A tryptophan set between two glycines in a loop is the most distinctive residue of this site on a DUF1850 domain-containing protein from Halobacteriales. The binder was a 117-residue nanobody covering that loop and the neighbouring strands. Nothing here was measured; every structure and effect on binding was predicted.

Target sequence: MTHVSPRIGTERADTGERIITQPVENGTAVALEYTHSVEKSRVYDGYTVRGEKLAMTRMEFESYGWGLPADANVTREDGHLVSHPEGSFAELSVSPGEIAGHRLHVGDRTYDLVERSNGTSVRIYVERESPLDSLP

Starting nanobody: QVQLQESGGGLVQPGGSLRLSCAASGSISSLDVLGWYRQAPGKQREPVAISLPQGPIDYAEPVKGRFTISRDNAQNKVYLQMNSLKPEDTAVYYCWLLRAGRGRDSWGQGTQVTVSS

Structure prediction before any mutation:
């Protein structure tokens, strides 16, 4: 059976130029990591590939977690608050910045979005090979 | 990029109340993280109240029980009700938004709150 494999595509928003193509599977972890513009603290937005969408798995950012109920769907890890929102996105829209230092994690791979985009906005999405691409 | 505009700051006596408002220029969804930070003179900006995606709220210990964050996603607004104000609450208060799927937070310009006799 010919399997149509998903890929993470990333393109410049202004030109449509493809700057990243990374084969993935359903369940592959995808994450966007960057630094707060003022606080200089880490933000981590985690997703998983699900069909043609990126399903949210976790968001991490600096917080003390003082007032949260014990049974909240939230944990605290070394000064970071970790939440587990439920939602999905057909695409992510990112404006990489030198100060924020945006990085894209796709499975075991890490891409420097600031370098790759030359500072321009990018779109990040899941795509599949067309049926034509799969024909012998 | 979403623009944020705070209002409702001012001078108030100890024990008084203020309600801060924050208007966002774009849509706010239940998946976004919203919050209020503050910065007193000579100190680092610190979180005050964080409204997490889909319900949970985190308050800094010094304001717990006195401050209440709320959001009106339909009107793209975030509020901070501040009761029983103390001189140590004096700071510039900033609205903060971390939009899901955007990879960048947004900050307002800040509104001054001064608690003094």
């Amino acid at each position: 059976m010919t399997h149509v494999s998903p890929r993470i595509g990333t393109e410049r928003a202004d030109t449509g130029e493809r700057i990243i193509t990374q084969p993935v599977e359903n369940g592959t972890a995808v994450a966007l990591e960057y630094t707060h513009s003022v606080e200089k603290s880490r933000v981590y937005d985690g997703y998983t590939v699900r069909g043609e969408k990126l399903a949210m798995t976790r968001m991490e950012f600096e917080s003390y977690g003082w007032g949260l109920p014990a049974d909240a769907n939230v944990t605290r890890e070394d000064g970071h608050l970790v939440s587990h929102p439920e939602g999905s996105f057909a695409e992510l829209s990112v404006s990489p910045g030198e100060i924020a230092g945006h990085r894209l994690h796709v499975g075991d791979r890490t891409y420097d979005l600031v370098e790759r985009s030359n500072g321009t906005s990018v779109r990040i999405y899941v795509e599949r090979e067309s049926p034509l691409d799969s024909l012998p | 990029q979403v623009q944020l505009q705070e209002s409702g700051g001012g001078l108030v006596q100890p024990g008084g109340s203020l309600r801060l408002s924050c208007a966002a220029s774009g849509s706010i969804s239940s998946l976004d993280v919203l919050g209020w930070y503050r910065q007193a003179p000579g100190k680092q900006r610190e979180p005050v109240a964080i409204s997490l995606p889909q319900g949970p709220i985190d308050y800094a210990e010094p304001v717990k029980g006195r401050f209440t964050i709320s959001r009106d996603n339909a009107q793209n607004k975030v509020y901070l009700q501040m009761n029983s104000l103390k001189p140590e609450d004096t700071a510039v208060y900033y609205c903060w938004l971390l939009r899901a799927g955007r990879g960048r937070d947004s900050w307002g310009q800040g509104t001054q709150v001064t608690v003094s006799s």

Numbering is sequential along each chain and follows no antibody scheme. All changes were made to the nanobody, each time on the working design, meaning the best so far.

## Design 1: Q54E

Gln54 in CDR2 hydrogen-bonded to the backbone of target Glu86. Predicted affinity went down with Q54E, so glutamine stayed. The variant could not be placed reliably, but glutamate cannot donate a side-chain hydrogen bond, and its charge may have repelled that target glutamate.

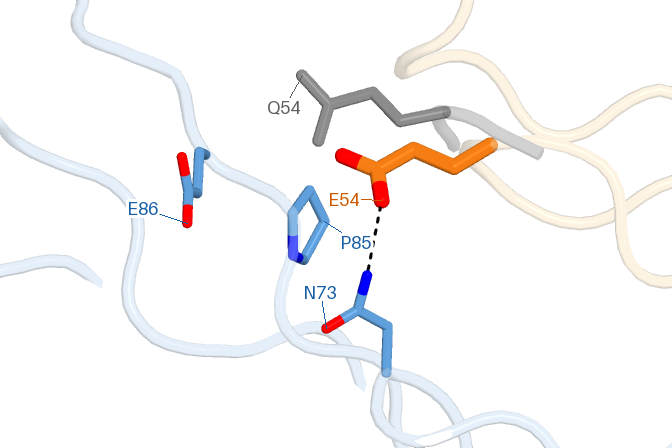
Q54E, with the old side chain gray, the new one orange, and target Asn73, Pro85 and Glu86 blue. Only one of the repeated predictions is pictured each time, with dashes for its possible hydrogen bonds; the description keeps to bonds found in a majority of the models.

## Design 2: P53V

Next door, Pro53 rested against target Pro85. In the prediction, P53V appeared to compromise binding and was dropped. Valine touched the same residue, so the contacts did not explain the loss.

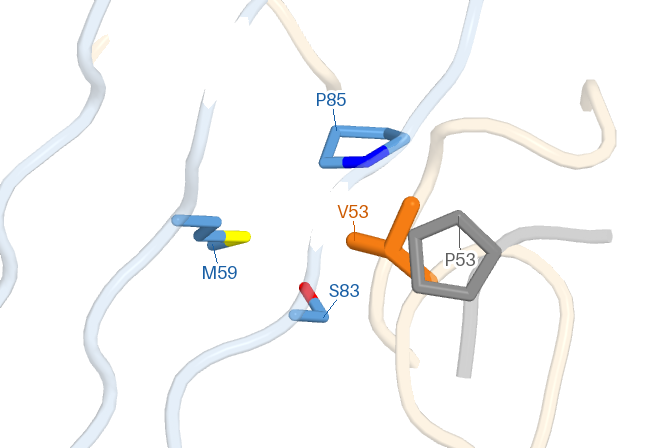
P53V beside target Met59, Ser83 and Pro85.

## Design 3: P53N

P53N swapped the same proline, lying against target Pro85, for a small amide. According to the model, binding increased, and this became the working design. Asn53 kept the contact and added a hydrogen bond to target Ser83, while binder Ile50 reached target Trp66. That bond probably mattered, since neither a proline nor a valine side chain can make it.

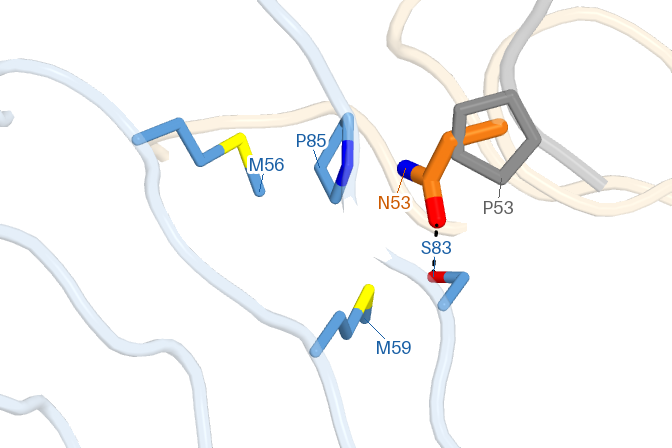
P53N with target Met56, Met59, Ser83 and Pro85.

## Design 4: L31H/L52F

Leu31 in CDR1 touched target Gly87 and Phe89, and Leu52 in CDR2 touched target Phe61, Val74 and Leu81. The computed effect of L31H/L52F was unfavorable, so both leucines stayed. His31 instead met target Met56 and bonded to the Glu86 backbone, Phe52 added target Ser83, and binder Tyr37 and Ile50 lost some packing. A polar ring may have suited this greasy surface poorly, though neither change was tested alone.

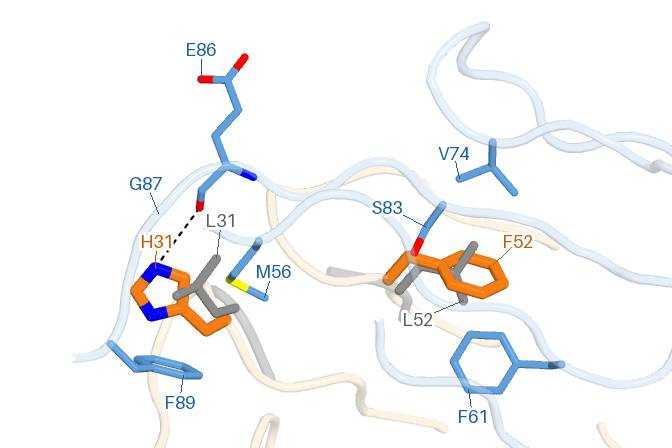
L31H/L52F among target Met56, Phe61, Val74, Glu86 and Phe89.

## Design 5: P56F

Pro56 in CDR2 sat against target Asp71 and Val74. With P56F, modelled binding deteriorated sharply relative to the working design. The phenyl ring touched target Pro69, Ala70 and Val74, but binder Ala60 came off target Trp66. Losing proline's backbone constraint may have unsettled this stretch.

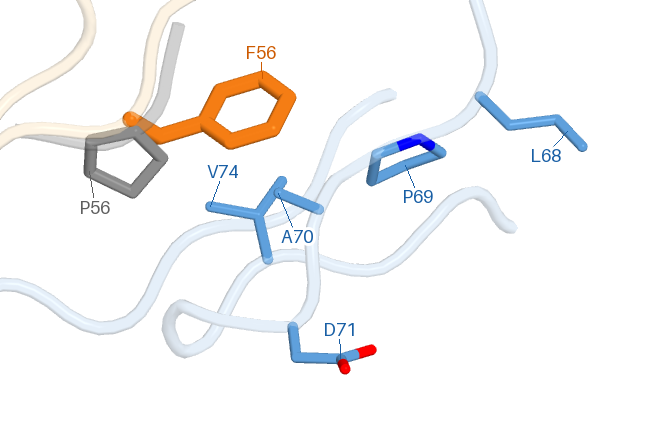
P56F near target Pro69, Ala70, Asp71 and Val74.

## Design 6: P56Y

P56Y put tyrosine where proline met target Asp71 and Val74. In predicted binding, it was a large step backward. Both contacts survived, but binder Val33 lost target Phe61 and binder Tyr37 lost target His36, suggesting a disturbance that spread beyond CDR2.

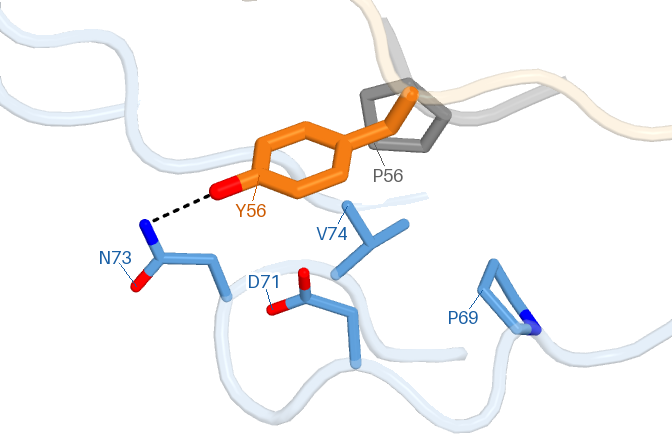
P56Y alongside target Asp71, Asn73 and Val74.

## Design 7: P56I

P56I tried a branched aliphatic side chain at the same contact with target Asp71 and Val74. Predicted affinity fell, and proline remained. Ile56 touched target Asn73 and Val74, while binder Tyr37 lost a hydrogen bond to target Glu39. Hydrophobic contact apparently could not substitute for proline's shape.

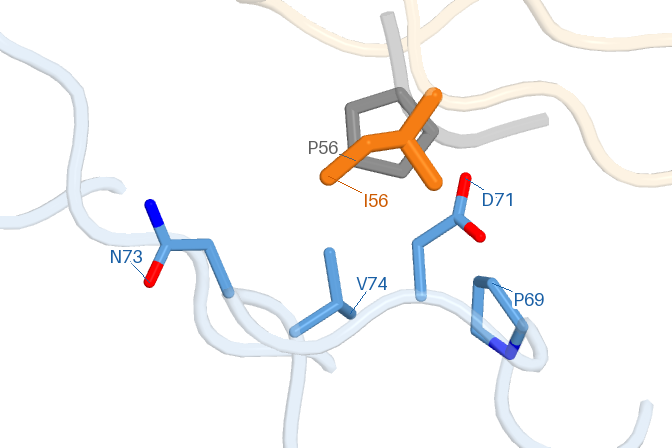
P56I with target Asp71, Asn73 and Val74.

## Design 8: G103A

Gly103 in CDR3 made a backbone hydrogen bond to target His102. G103A appeared to boost modelled binding and was carried forward. Alanine kept that bond and nestled against target Leu32 and Tyr34. Elsewhere, binder Tyr37 gained a hydrogen bond to target Tyr64, and binder Asp58 one to the backbone of target Gly65. The methyl group likely filled a small hydrophobic gap and may have stiffened the loop.

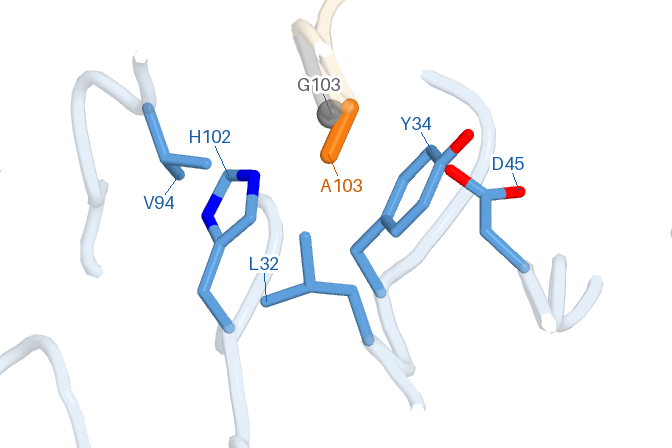
G103A beside target Leu32, Tyr34 and His102.

## Design 9: R102S/R104D

In CDR3, Arg102 lay against target Ser93 and Arg104 against target Ser95. According to the model, R102S/R104D greatly decreased binding, and it was discarded. The shorter side chains only grazed the target, and the hydrogen bonds gained in the previous design disappeared. Lost reach or the large shift in charge could have been responsible.

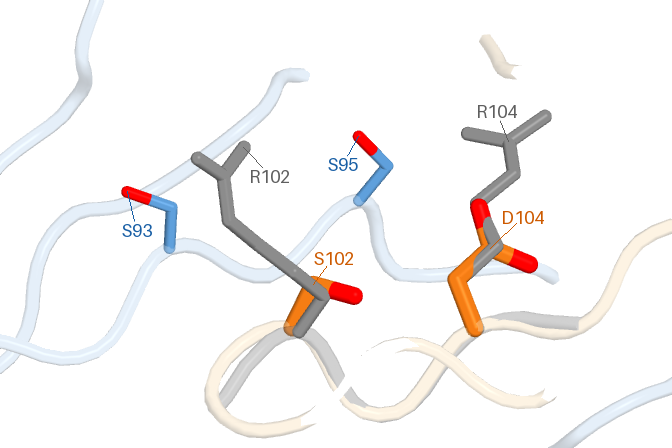
R102S/R104D with target Ser93 and Ser95.

## Design 10: L98S

Leu98 in CDR3 pressed against target Tyr34, Met59 and Phe61. The predicted effect of L98S was strongly unfavorable, so leucine stayed. No dependable binding geometry emerged, but a small, polar serine would presumably leave that hydrophobic patch poorly covered.

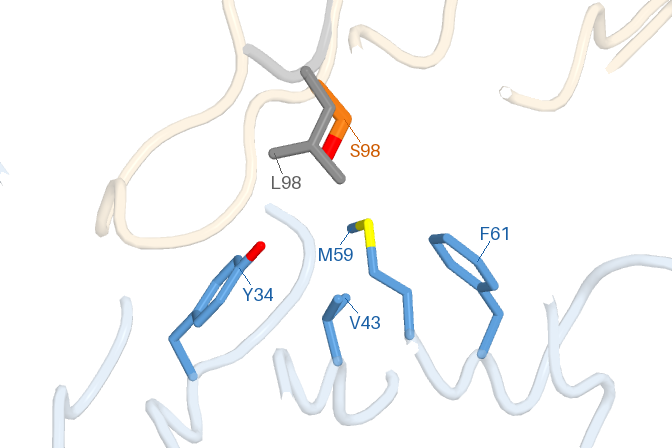
L98S laid onto the earlier design's pose, with target Tyr34, Val43, Met59 and Phe61.

## Design 11: P56V

In the working design, Pro56 now touched only target Val74. With P56V, computed binding deteriorated badly. Valine also reached target Pro69 and Asp71, but binder Leu31, Tyr37 and Ile50 each lost an interaction. Every replacement here cost contacts elsewhere, which fitted a structural role for proline.

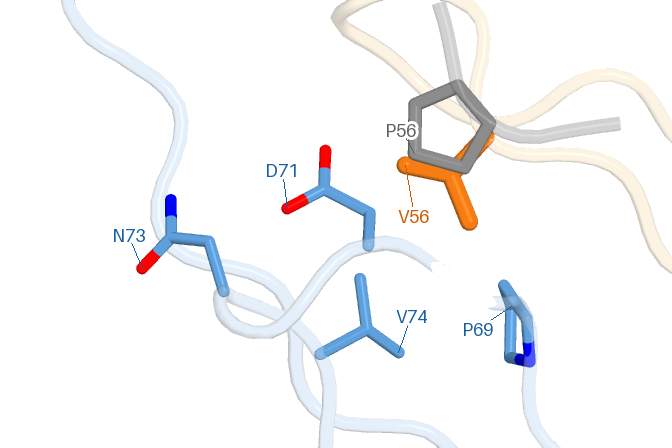
P56V near target Pro69, Asp71 and Val74.

## Design 12: D105S

Asp105 in CDR3 hydrogen-bonded to target Ser37. For predicted binding, D105S was a major step back from the working design. Its placement was too uncertain to read contacts from, though serine may have lacked the reach or charge to hold that bond.

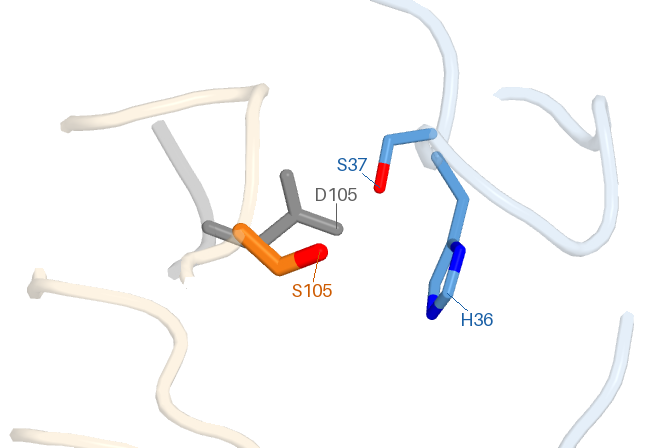
D105S superimposed on the earlier design's pose, beside target His36 and Ser37.

## Design 13: D58G/R102S

Asp58 in CDR2 bonded to the backbone of target Gly65 and Trp66 and touched target Leu68, while binder Arg102 met target Ser93. Predicted affinity for D58G/R102S dropped steeply, and neither change was kept. Both new residues made only glancing contact, and the nanobody shifted on the target. Losing the aspartate's grip was a plausible cause, but R102S appeared in both of its pairings with a large loss and was never isolated.

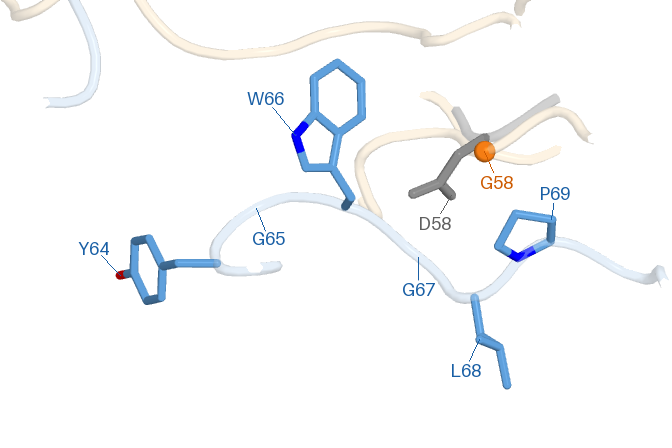
D58G beside the target stretch from Tyr64 to Pro69.

## Design 14: R104Q/D105E

Binder Arg104 rested on target Ser95, and binder Asp105 bonded to target Ser37. R104Q/D105E appeared to strengthen binding in the model, and both changes joined the working design. Gln104 had no consistent partner, whereas Glu105 lay against target His36 and Ser37, bonding to both the backbone and side chain of that serine. Glutamate's extra reach was a plausible reason, although the gain belonged to the pair.

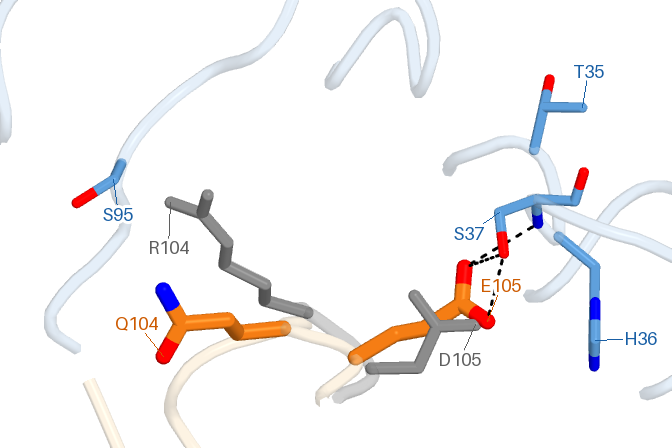
R104Q/D105E with target Thr35, His36, Ser37 and Ser95.

## Design 15: E105T

E105T replaced the glutamate that held target His36 and Ser37. The model showed a large decrease in binding, so glutamate stayed. Thr105 touched only target His36, and binder Tyr37 lost its hold on that histidine. As with serine, a short hydroxyl side chain seemed a poor substitute for a carboxylate.

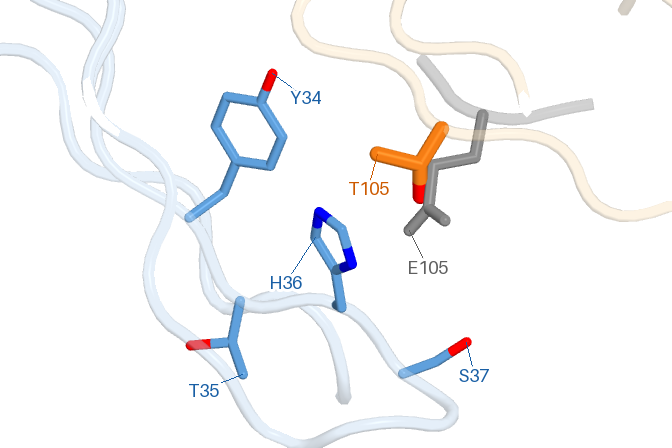
E105T near target Tyr34, His36 and Ser37.

## Design 16: A100I/A103W

In CDR3, Ala100 touched target Met56, and Ala103 touched target Leu32 and Tyr34 while bonding to target His102. The computed effect of A100I/A103W was very unfavorable, and the pair was dropped. Both larger residues reached more of the target, yet the bond to target His102 vanished, as did binder Gly101's bond to target Tyr47. The combined bulk probably pushed the loop out of position.

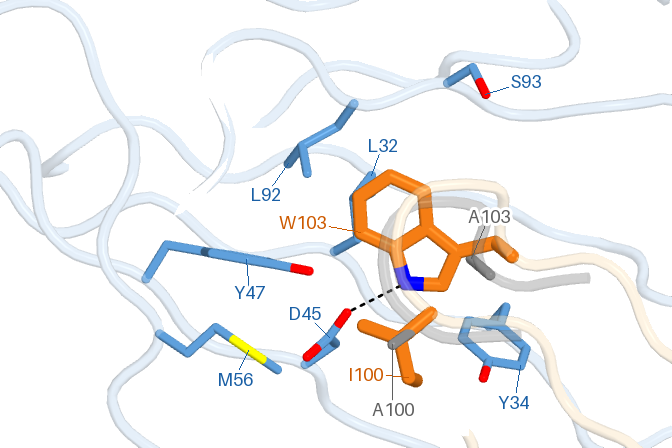
A100I/A103W among target Leu32, Tyr34, Tyr47 and Met56.

The best design overall carried P53N/G103A/R104Q/D105E and was predicted to bind far better than the start.

Final nanobody: QVQLQESGGGLVQPGGSLRLSCAASGSISSLDVLGWYRQAPGKQREPVAISLNQGPIDYAEPVKGRFTISRDNAQNKVYLQMNSLKPEDTAVYYCWLLRAGRAQESWGQGTQVTVSS

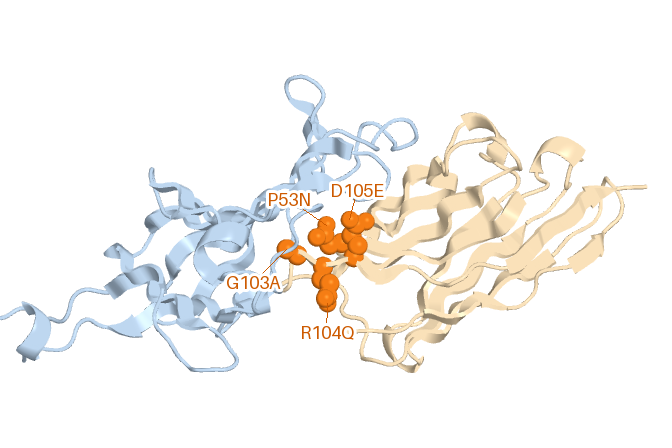
The final complex, with the target pale blue, the binder pale orange, and side chains that differ from the start as orange spheres.

Against this target, the predictions favored a hydrophobic centre ringed by hydrogen bonds. Binder Val33, Leu52 and Leu98 covered the patch formed by target Tyr34, Met59 and Phe61, while framework Tyr37 bonded to target His36, Glu39 and Tyr64. Around them, the preferred binder residues were amides at 53 and 54, proline at 56, alanine at 103, and glutamate at 105 (introduced with Gln104), with Asp58 holding the backbone of the target's tryptophan loop.

The predictions argued against replacing binder Pro56, making position 54 acidic, or putting a short hydroxyl side chain at 98 or 105. They also disfavored enlarging 100 and 103 together, placing rings at both 31 and 52, and shortening Arg102 along with 58 or 104. Touching more of the target often failed to pay in these models when it cost contacts already in place.